The starting design is a nanobody (VHH) that sits against an acidic, largely helical face of the acyl carrier protein from Nitrobacter winogradskyi. Every structure and outcome described here comes from computation, and none has been measured.

Target sequence: MSEIGERVKKIVVEHLGVEPEKVVDSASFIDDLGADSLDTVELVMAFEEEFGCEIPDDAAETILTVGDATKFLEKNAKS

Starting nanobody: DVQLQASGGGSVQAGGSLRLSCVASQNLSSNWLVGWYRQVPGSQRERVALIYRKIARAAGSVEGRFTISRDNAKNSIYLQMNNLKPEDSAVYYCRARRGTTYWGQGTQVTVSS

Predicted complex (target, then binder):
């Protein structure tokens, strides 16, 4: 379990109020974790704040699962 | 540090429209999360619409009827509310966040049937 993956999991648990055991790489934010469209906007900002990077709009559209977010941030995080 | 002034509320019949405005005391760059919330007495504030950079979203209950926008040249955030329903009646608050959260004063919206 990567350090970045753990930080992503923590943000998702805190933001969505879901059980940590549900926050697995294959979990869809909307379909599996109950995020609505407003939650997705807030998560993008939370990830940028935590990792010190920018998530361009087109990248944000492809980030659908916890694993998608982790992979993007592993390539782009500055902290 | 940041002061937000909300306005544009009022009374309107169902099916009508209102436009809320929120003016910030400072320029808010696109990396501020800004939005509108609403509250009826006895309930918690609920999110209505958020905008972060170019990503604008509205709550499912108002999707297609409410549109959030921002005009950075005027330090302003707007909520266009169309096809208003009695259940949209609430005090509406604007909010801006970048680390610290700042709230505007509420503006009352009352929709009569």
């Amino acid at each position: 379990m990567s350090e970045i993956g753990e930080r992503v999991k923590k943000i998702v648990v805190e933001h969505l109020g879901v059980e940590p055991e549900k926050v697995v790489d294959s979990a869809s934010f909307i379909d599996d974790l109950g995020a609505d469209s407003l939650d997705t906007v807030e998560l993008v900002m939370a990830f940028e704040e935590e990792f010190g990077c920018e998530i361009p709009d087109d990248a944000a559209e492809t980030i659908l699962t916890v694993g998608d977010a982790t992979k993007f941030l592993e390539k782009n995080a500055k902290s | 540090d940041v002061q937000l002034q909300a306005s544009g509320g009022g009374s309107v019949q169902a099916g009508g429209s209102l436009r809320l405005s929120c003016v910030a005391s400072q320029n808010l760059s696109s990396n501020w999360l800004v939005g509108w919330y609403r509250q009826v007495p006895g309930s918690q504030r609920e999110r209505v619409a958020l905008i972060y950079r170019k990503i604008a979203r509205a709550a499912g209950s108002v999707e297609g009827r409410f549109t959030i926008s921002r005009d950075n040249a005027k330090n302003s955030i707007y909520l266009q509310m169309n096809n208003l329903k009695p259940e949209d009646s609430a005090v509406y608050y604007c909010r801006a966040r970048r680390g610290t959260t700042y709230w505007g004063q509420g503006t009352q919206v009352t929709v009569s049937s």

Residues are numbered sequentially along each chain, with no antibody numbering scheme. CDR2 supplies most of the interface. Its Leu50 rests on the target's Leu38 and Glu42, while its Tyr52 lies over Val44, Met45 and Glu48 and hydrogen-bonds to that glutamate. Further along the binder's loop, Arg53 pairs with the target's Glu48, Ile55 meets Asp57, Arg57 lies against Ser37 and Val41, and the backbone of Ala58 hydrogen-bonds to Ser37.

Elsewhere, Leu33 of CDR1 touches the target's Met45, Arg97 of CDR3 pairs with Glu49, and framework Arg47 forms salt bridges with Asp36, Asp39 and Glu42. Each step makes swaps in the incumbent, the best nanobody so far, and is judged against it.

What happens when Leu50→Arg, Tyr52→Phe and Ile55→Lys are made together in CDR2?

Prediction: A large loss, with no reliable placement on the target. Added positive charge might seem suited to an acidic surface, but arginine brings it beside the target's nonpolar Leu38, and phenylalanine lacks a hydroxyl to offer Glu48. Either could matter, and the swaps cannot be judged separately.

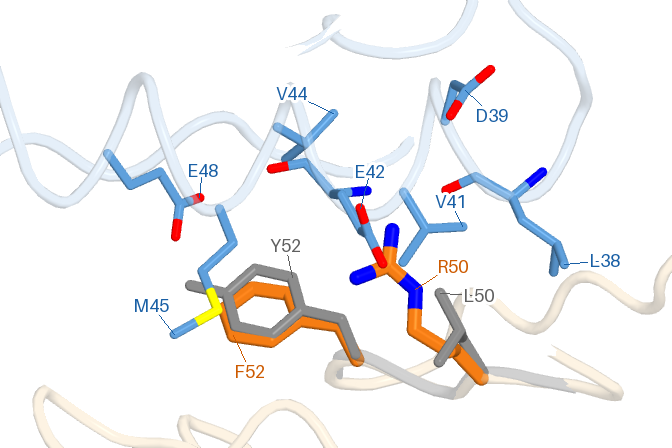
Tyr52→Phe and Leu50→Arg, laid onto the incumbent's pose near the target's Leu38, Glu42 and Glu48, with old side chains gray, new ones orange and target residues blue. Here and below, any dashes link polar atoms that lie close in one sampled model; some don't hold up in repeat predictions, and the text doesn't count them.

How does Leu50→Ala fare by itself?

Prediction: It scores far below the incumbent. Leucine reaches the target's Leu38 and Glu42, whereas alanine only grazes Leu38. A methyl group is probably too small to fill this space, which suggests that the leucine's nonpolar bulk matters.

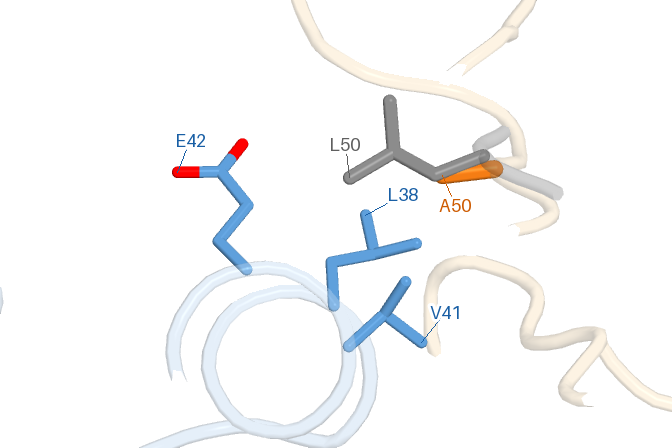
Leu50→Ala beside the target's Leu38, Val41 and Glu42.

What follows from Leu50→Phe and Arg57→Gly in CDR2, with Gly99→Leu in CDR3?

Prediction: Predicted affinity decreases sharply, and the binding mode becomes uncertain. The swaps enlarge the side chain facing the target's Leu38, remove the one lying on Ser37 and Val41, and add bulk near Glu49. Without a dependable structure, the cause remains open.

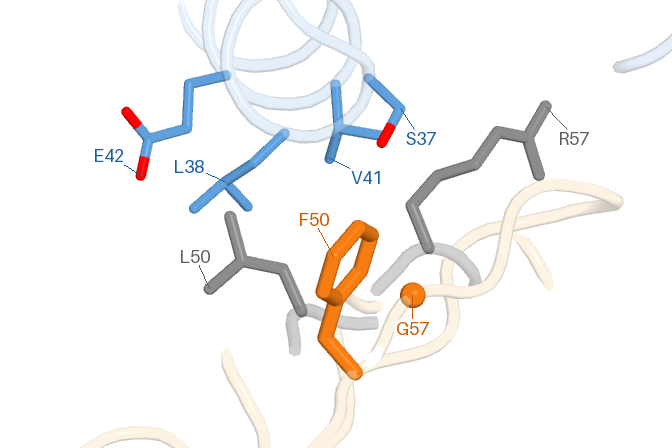
Leu50→Phe and Arg57→Gly near the target's Ser37, Leu38, Val41 and Glu42.

How does the nanobody respond to Leu33→Tyr, Leu50→Ile and Tyr52→Glu?

Prediction: The variant scores far below the incumbent and finds no convincing pose. All three original side chains lie against the target's helix. Glutamate at binder position 52 would put negative charge near the target's Glu48, a plausible source of repulsion, though the other swaps may contribute.

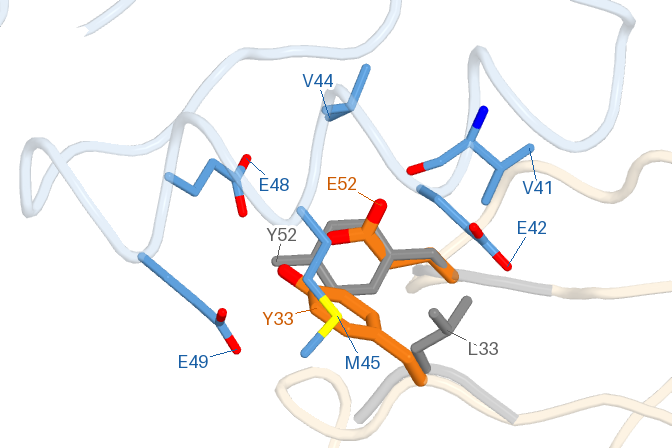
Tyr52→Glu and Leu33→Tyr, laid onto the incumbent's pose near the target's Glu42, Met45 and Glu48.

What does Leu50→Phe do alone?

Prediction: Predicted affinity decreases. The ring keeps leucine's contacts with the target's Leu38 and Glu42 and adds Val41, while the binder's Leu33 now reaches Glu42. These extra contacts do not explain the loss. Taken with the alanine result, it suggests a site that suits leucine's size and shape.

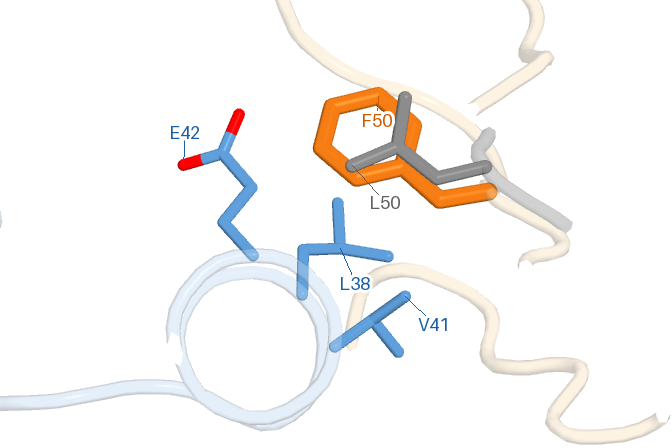
Leu50→Phe beside the target's Leu38, Val41 and Glu42.

What is the effect of Leu33→Gln, Tyr52→Lys and Arg97→Glu, one swap in each CDR?

Prediction: The result is a large predicted loss. Gln33 still touches the target's Met45. Lys52 also meets Met45 and forms a salt bridge with Glu48, but gives up tyrosine's contact with Val44. Glu97 loses arginine's bridge to the target's Glu49 and only brushes Met45. Reduced nonpolar coverage and a charge reversal beside an acidic surface may both count against the variant.

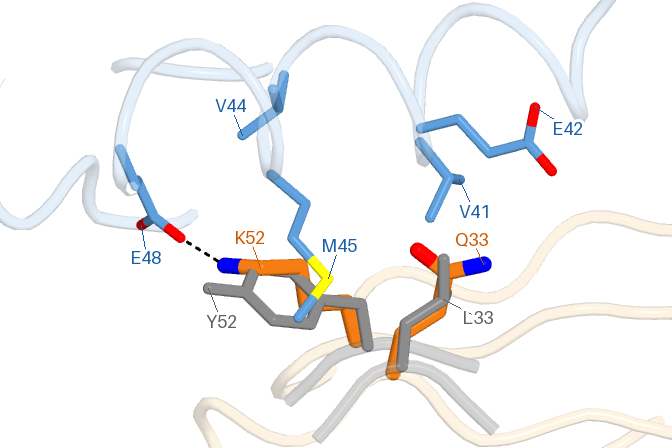
Tyr52→Lys and Leu33→Gln near the target's Val44, Met45 and Glu48.

Where do Arg53→Leu, Arg57→Leu and Arg97→Lys leave the design?

Prediction: Far below the incumbent, without a trustworthy pose. Leucine at binder position 53 cannot form a salt bridge with the target's Glu48, and the arginines facing Val41 and Glu49 change as well. Losing two positive charges could weaken attraction to this acidic protein, but no single swap is isolated.

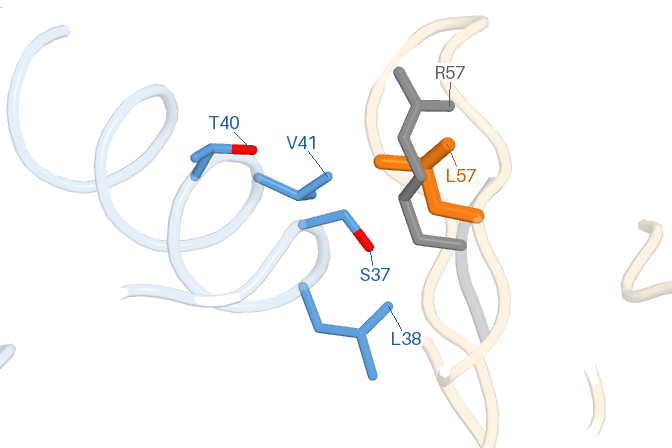
Arg57→Leu near the target's Ser37, Leu38, Thr40 and Val41.

What comes of Tyr52→Asn, Arg57→Thr and Arg98→Trp?

Prediction: Predicted affinity decreases steeply, and the complex cannot be modelled with confidence. Asparagine is probably too short to cover the target's Val44, Met45 and Glu48 as tyrosine does. The changes beside Ser37 and at the binder's Arg98, which only skims Met45, may play a part too.

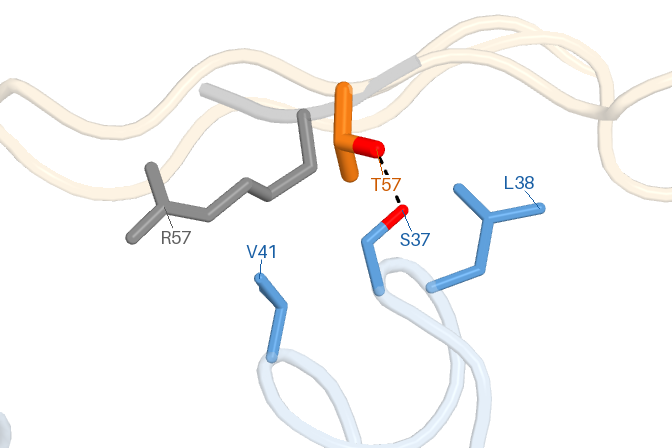
Arg57→Thr near the target's Ser37, Leu38 and Val41.

What happens with Tyr52→Ile as the only swap?

Prediction: It scores below the incumbent. Isoleucine touches the target's Val41 and Met45 but loses Val44 and the hydrogen bond to Glu48. New contacts elsewhere, from the binder's Leu50 to Val41, Arg53 to Asp57 and the Gly99 backbone to Glu49, do not compensate. Tyrosine's value seems to lie in combining a broad ring with a polar tip.

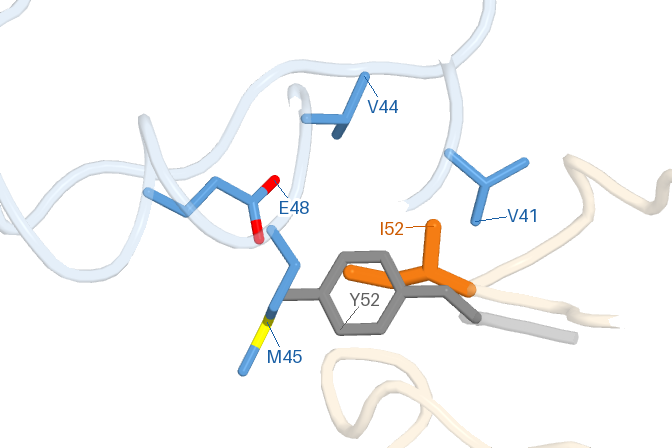
Tyr52→Ile beside the target's Val41, Val44, Met45 and Glu48.

How does Ile55→Leu in CDR2 compare?

Prediction: Predicted affinity increases, and this variant becomes the incumbent. Leucine keeps the contact with the target's Asp57 and also reaches Val44. The two side chains have the same atoms, but leucine branches farther from the backbone, which probably helps it cover the nonpolar patch on the helix.

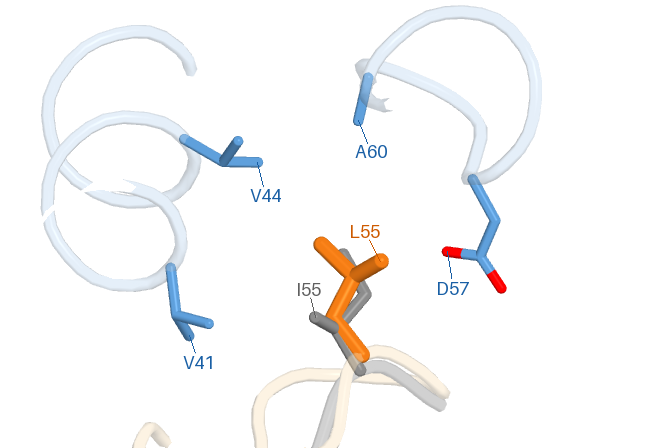
Ile55→Leu among the target's Val41, Val44, Asp57 and Ala60.

With Leu55 in place, what do Asn31→Lys, Arg53→Lys, Ala58→Tyr and Arg97→Tyr bring?

Prediction: A predicted gain, and all four are carried forward. Lys53 preserves the salt bridge with the target's Glu48 and adds a hydrogen bond to the backbone of the target's Ile55. Lys31 makes only light contact, but brings positive charge near the target's Glu48 and Glu54.

Tyr97 lies on the target's Met45, as Arg97 does in the preceding incumbent, and a ring may suit that nonpolar neighbor. Tyr58 only brushes Ser37 and Leu38, without alanine's backbone hydrogen bond, while the binder's Arg57 gains contact with Leu38. The credit belongs to the set.

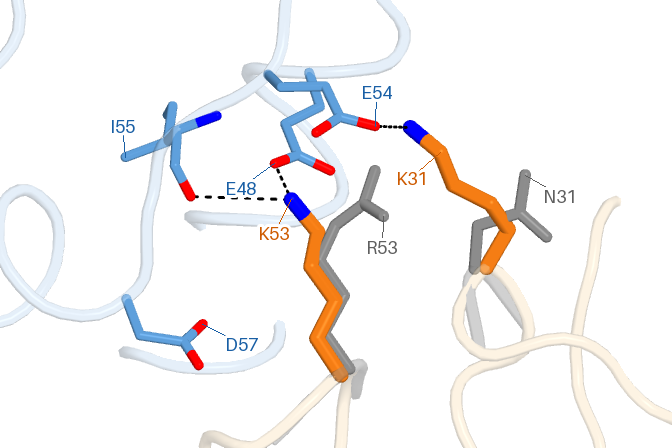
Arg53→Lys and Asn31→Lys near the target's Glu48, Glu54, Ile55 and Asp57.

What is the outcome of Ser30→Asp in CDR1, with Lys54→Ser and Arg57→Gly in CDR2?

Prediction: The variant scores above the incumbent and replaces it. Ser54 hydrogen-bonds to the target's Asp57, which lysine hardly reaches, and Tyr58 gains a backbone hydrogen bond to Ser37. Binder position 30 has no lasting contact before or after.

Gly57 gives up arginine's close contact with the target's Ser37, Leu38 and Val41, along with a salt bridge to Glu61. Its flexibility may let the loop settle, although that is not tested separately. The gain comes despite a more negative binder, so net charge alone seems a poor guide.

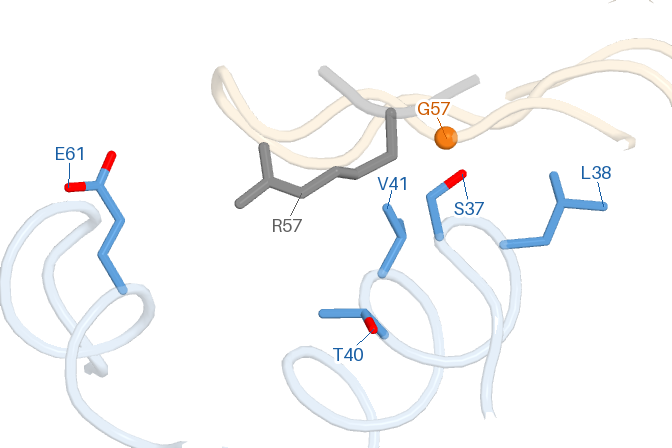
Arg57→Gly near the target's Ser37, Leu38, Val41 and Glu61.

What does Lys53→Asn do to this incumbent?

Prediction: Predicted affinity is essentially unchanged, and Lys53 stays. Asparagine loses the salt bridge with the target's Glu48 and only lightly touches Glu48, Ile55 and Asp57. The bridge apparently adds little here, perhaps because water competes well for both charges.

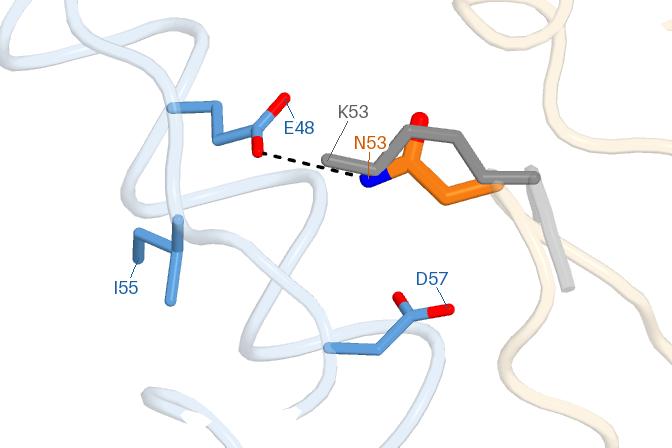
Lys53→Asn near the target's Glu48, Ile55 and Asp57.

How do Leu33→Tyr, Gly57→Asp and Tyr58→Gly fare together?

Prediction: They produce a large predicted loss. Tyr33 keeps the target's Met45 and adds a hydrogen bond to Glu42. The binder's new Asp57 hydrogen-bonds to Ser37, Gly58 retains the backbone bond there, and Tyr97 reaches Glu49. These contacts do not account for the result. Placing a carboxylate against an acidic target, or removing the ring at position 58, could carry a hidden cost.

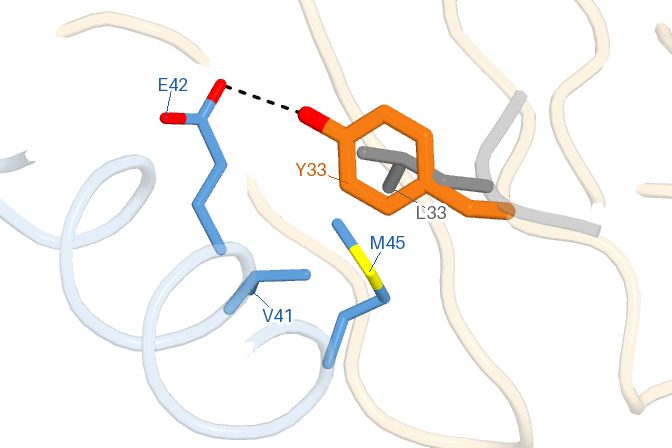
Leu33→Tyr beside the target's Val41, Glu42 and Met45.

What results from Leu50→Tyr, Gly57→Asp and Gly99→Ala?

Prediction: Predicted affinity decreases greatly, and the nanobody shifts on the target. Tyr50 holds the target's Leu38 but not Glu42, the binder's Asp57 finds no stable partner, and Ala99 meets Glu49. The binder's Arg47 loses its bridges to Asp39 and Glu42, and Tyr52 slides off Val44 toward Val41. Fresh contacts from Leu33 to the target's Leu38 and from Lys53 to its Asp57 do not offset this. An oversized ring at position 50 may displace the binder, though the other swaps could share responsibility.

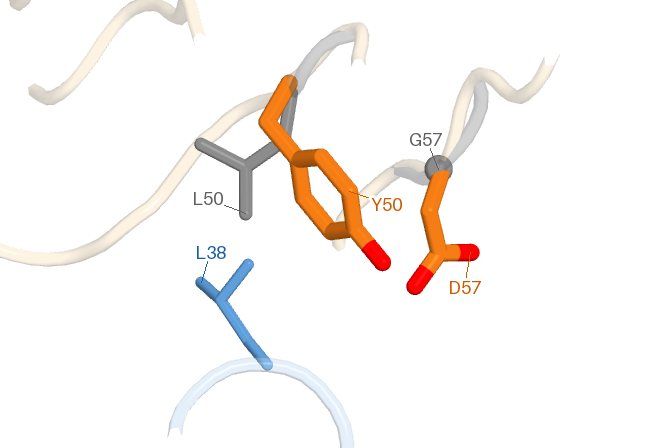
Leu50→Tyr and Gly57→Asp with the target's Leu38, the incumbent laid onto the variant's pose.

What do Ile51→Thr, Tyr52→Arg and Gly57→Leu do to the design?

Prediction: It scores far below the incumbent, with no well-defined pose. Arginine could in principle pair with the target's Glu48, but it removes the ring over Val44 and Met45. Binder positions 51 and 57 both lie near the target's Val41, and changing them might also disturb the loop.

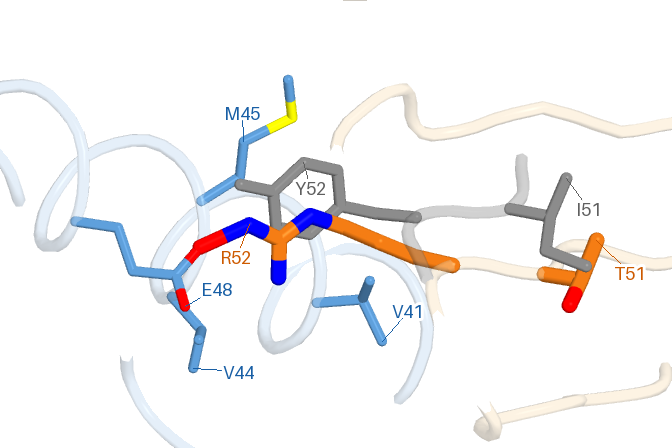
Tyr52→Arg and Ile51→Thr near the target's Val41, Val44, Met45 and Glu48.

The best design overall carries Ser30→Asp, Asn31→Lys, Arg53→Lys, Lys54→Ser, Ile55→Leu, Arg57→Gly, Ala58→Tyr and Arg97→Tyr. It scores far above the starting nanobody, and its interface is predicted with confidence.

Final nanobody: DVQLQASGGGSVQAGGSLRLSCVASQNLSDKWLVGWYRQVPGSQRERVALIYKSLAGYAGSVEGRFTISRDNAKNSIYLQMNNLKPEDSAVYYCRAYRGTTYWGQGTQVTVSS

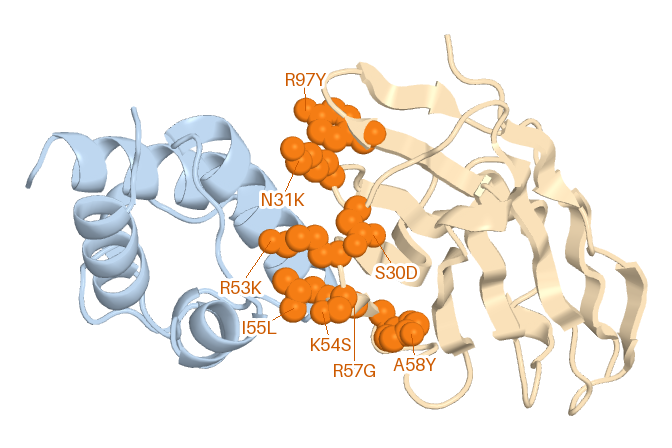
The whole final complex, with the target pale blue, the binder pale orange and side chains that differ from the start as orange spheres.

For this target, the predictions favor close nonpolar coverage of the helix bearing Leu38, Val41, Val44 and Met45. The clearest preferences are in the binder's CDR2: leucine at 50 against Leu38 and Glu42, tyrosine at 52 spanning Val44 and Met45 with a hydrogen bond to Glu48, and leucine at 55 over Val41 and Val44. The binder's Leu33 and Tyr97 also cover Met45, though neither is tested alone.

Around that core, the favored design pairs Arg47 with the target's Asp39 and Glu42, Ser54 with its Asp57, and the backbone of Tyr58 with Ser37. Binder position 53 accepts lysine or asparagine about equally, and glycine at 57 is supported only as part of a group.

The predictions argue against shrinking Leu50, replacing it with a ring, or giving up Tyr52. They also disfavor the combinations that put an acidic side chain at binder position 52, 57 or 97, without isolating those swaps. Although the target is acidic, fit along its helix appears to matter more than added positive charge or additional contacts.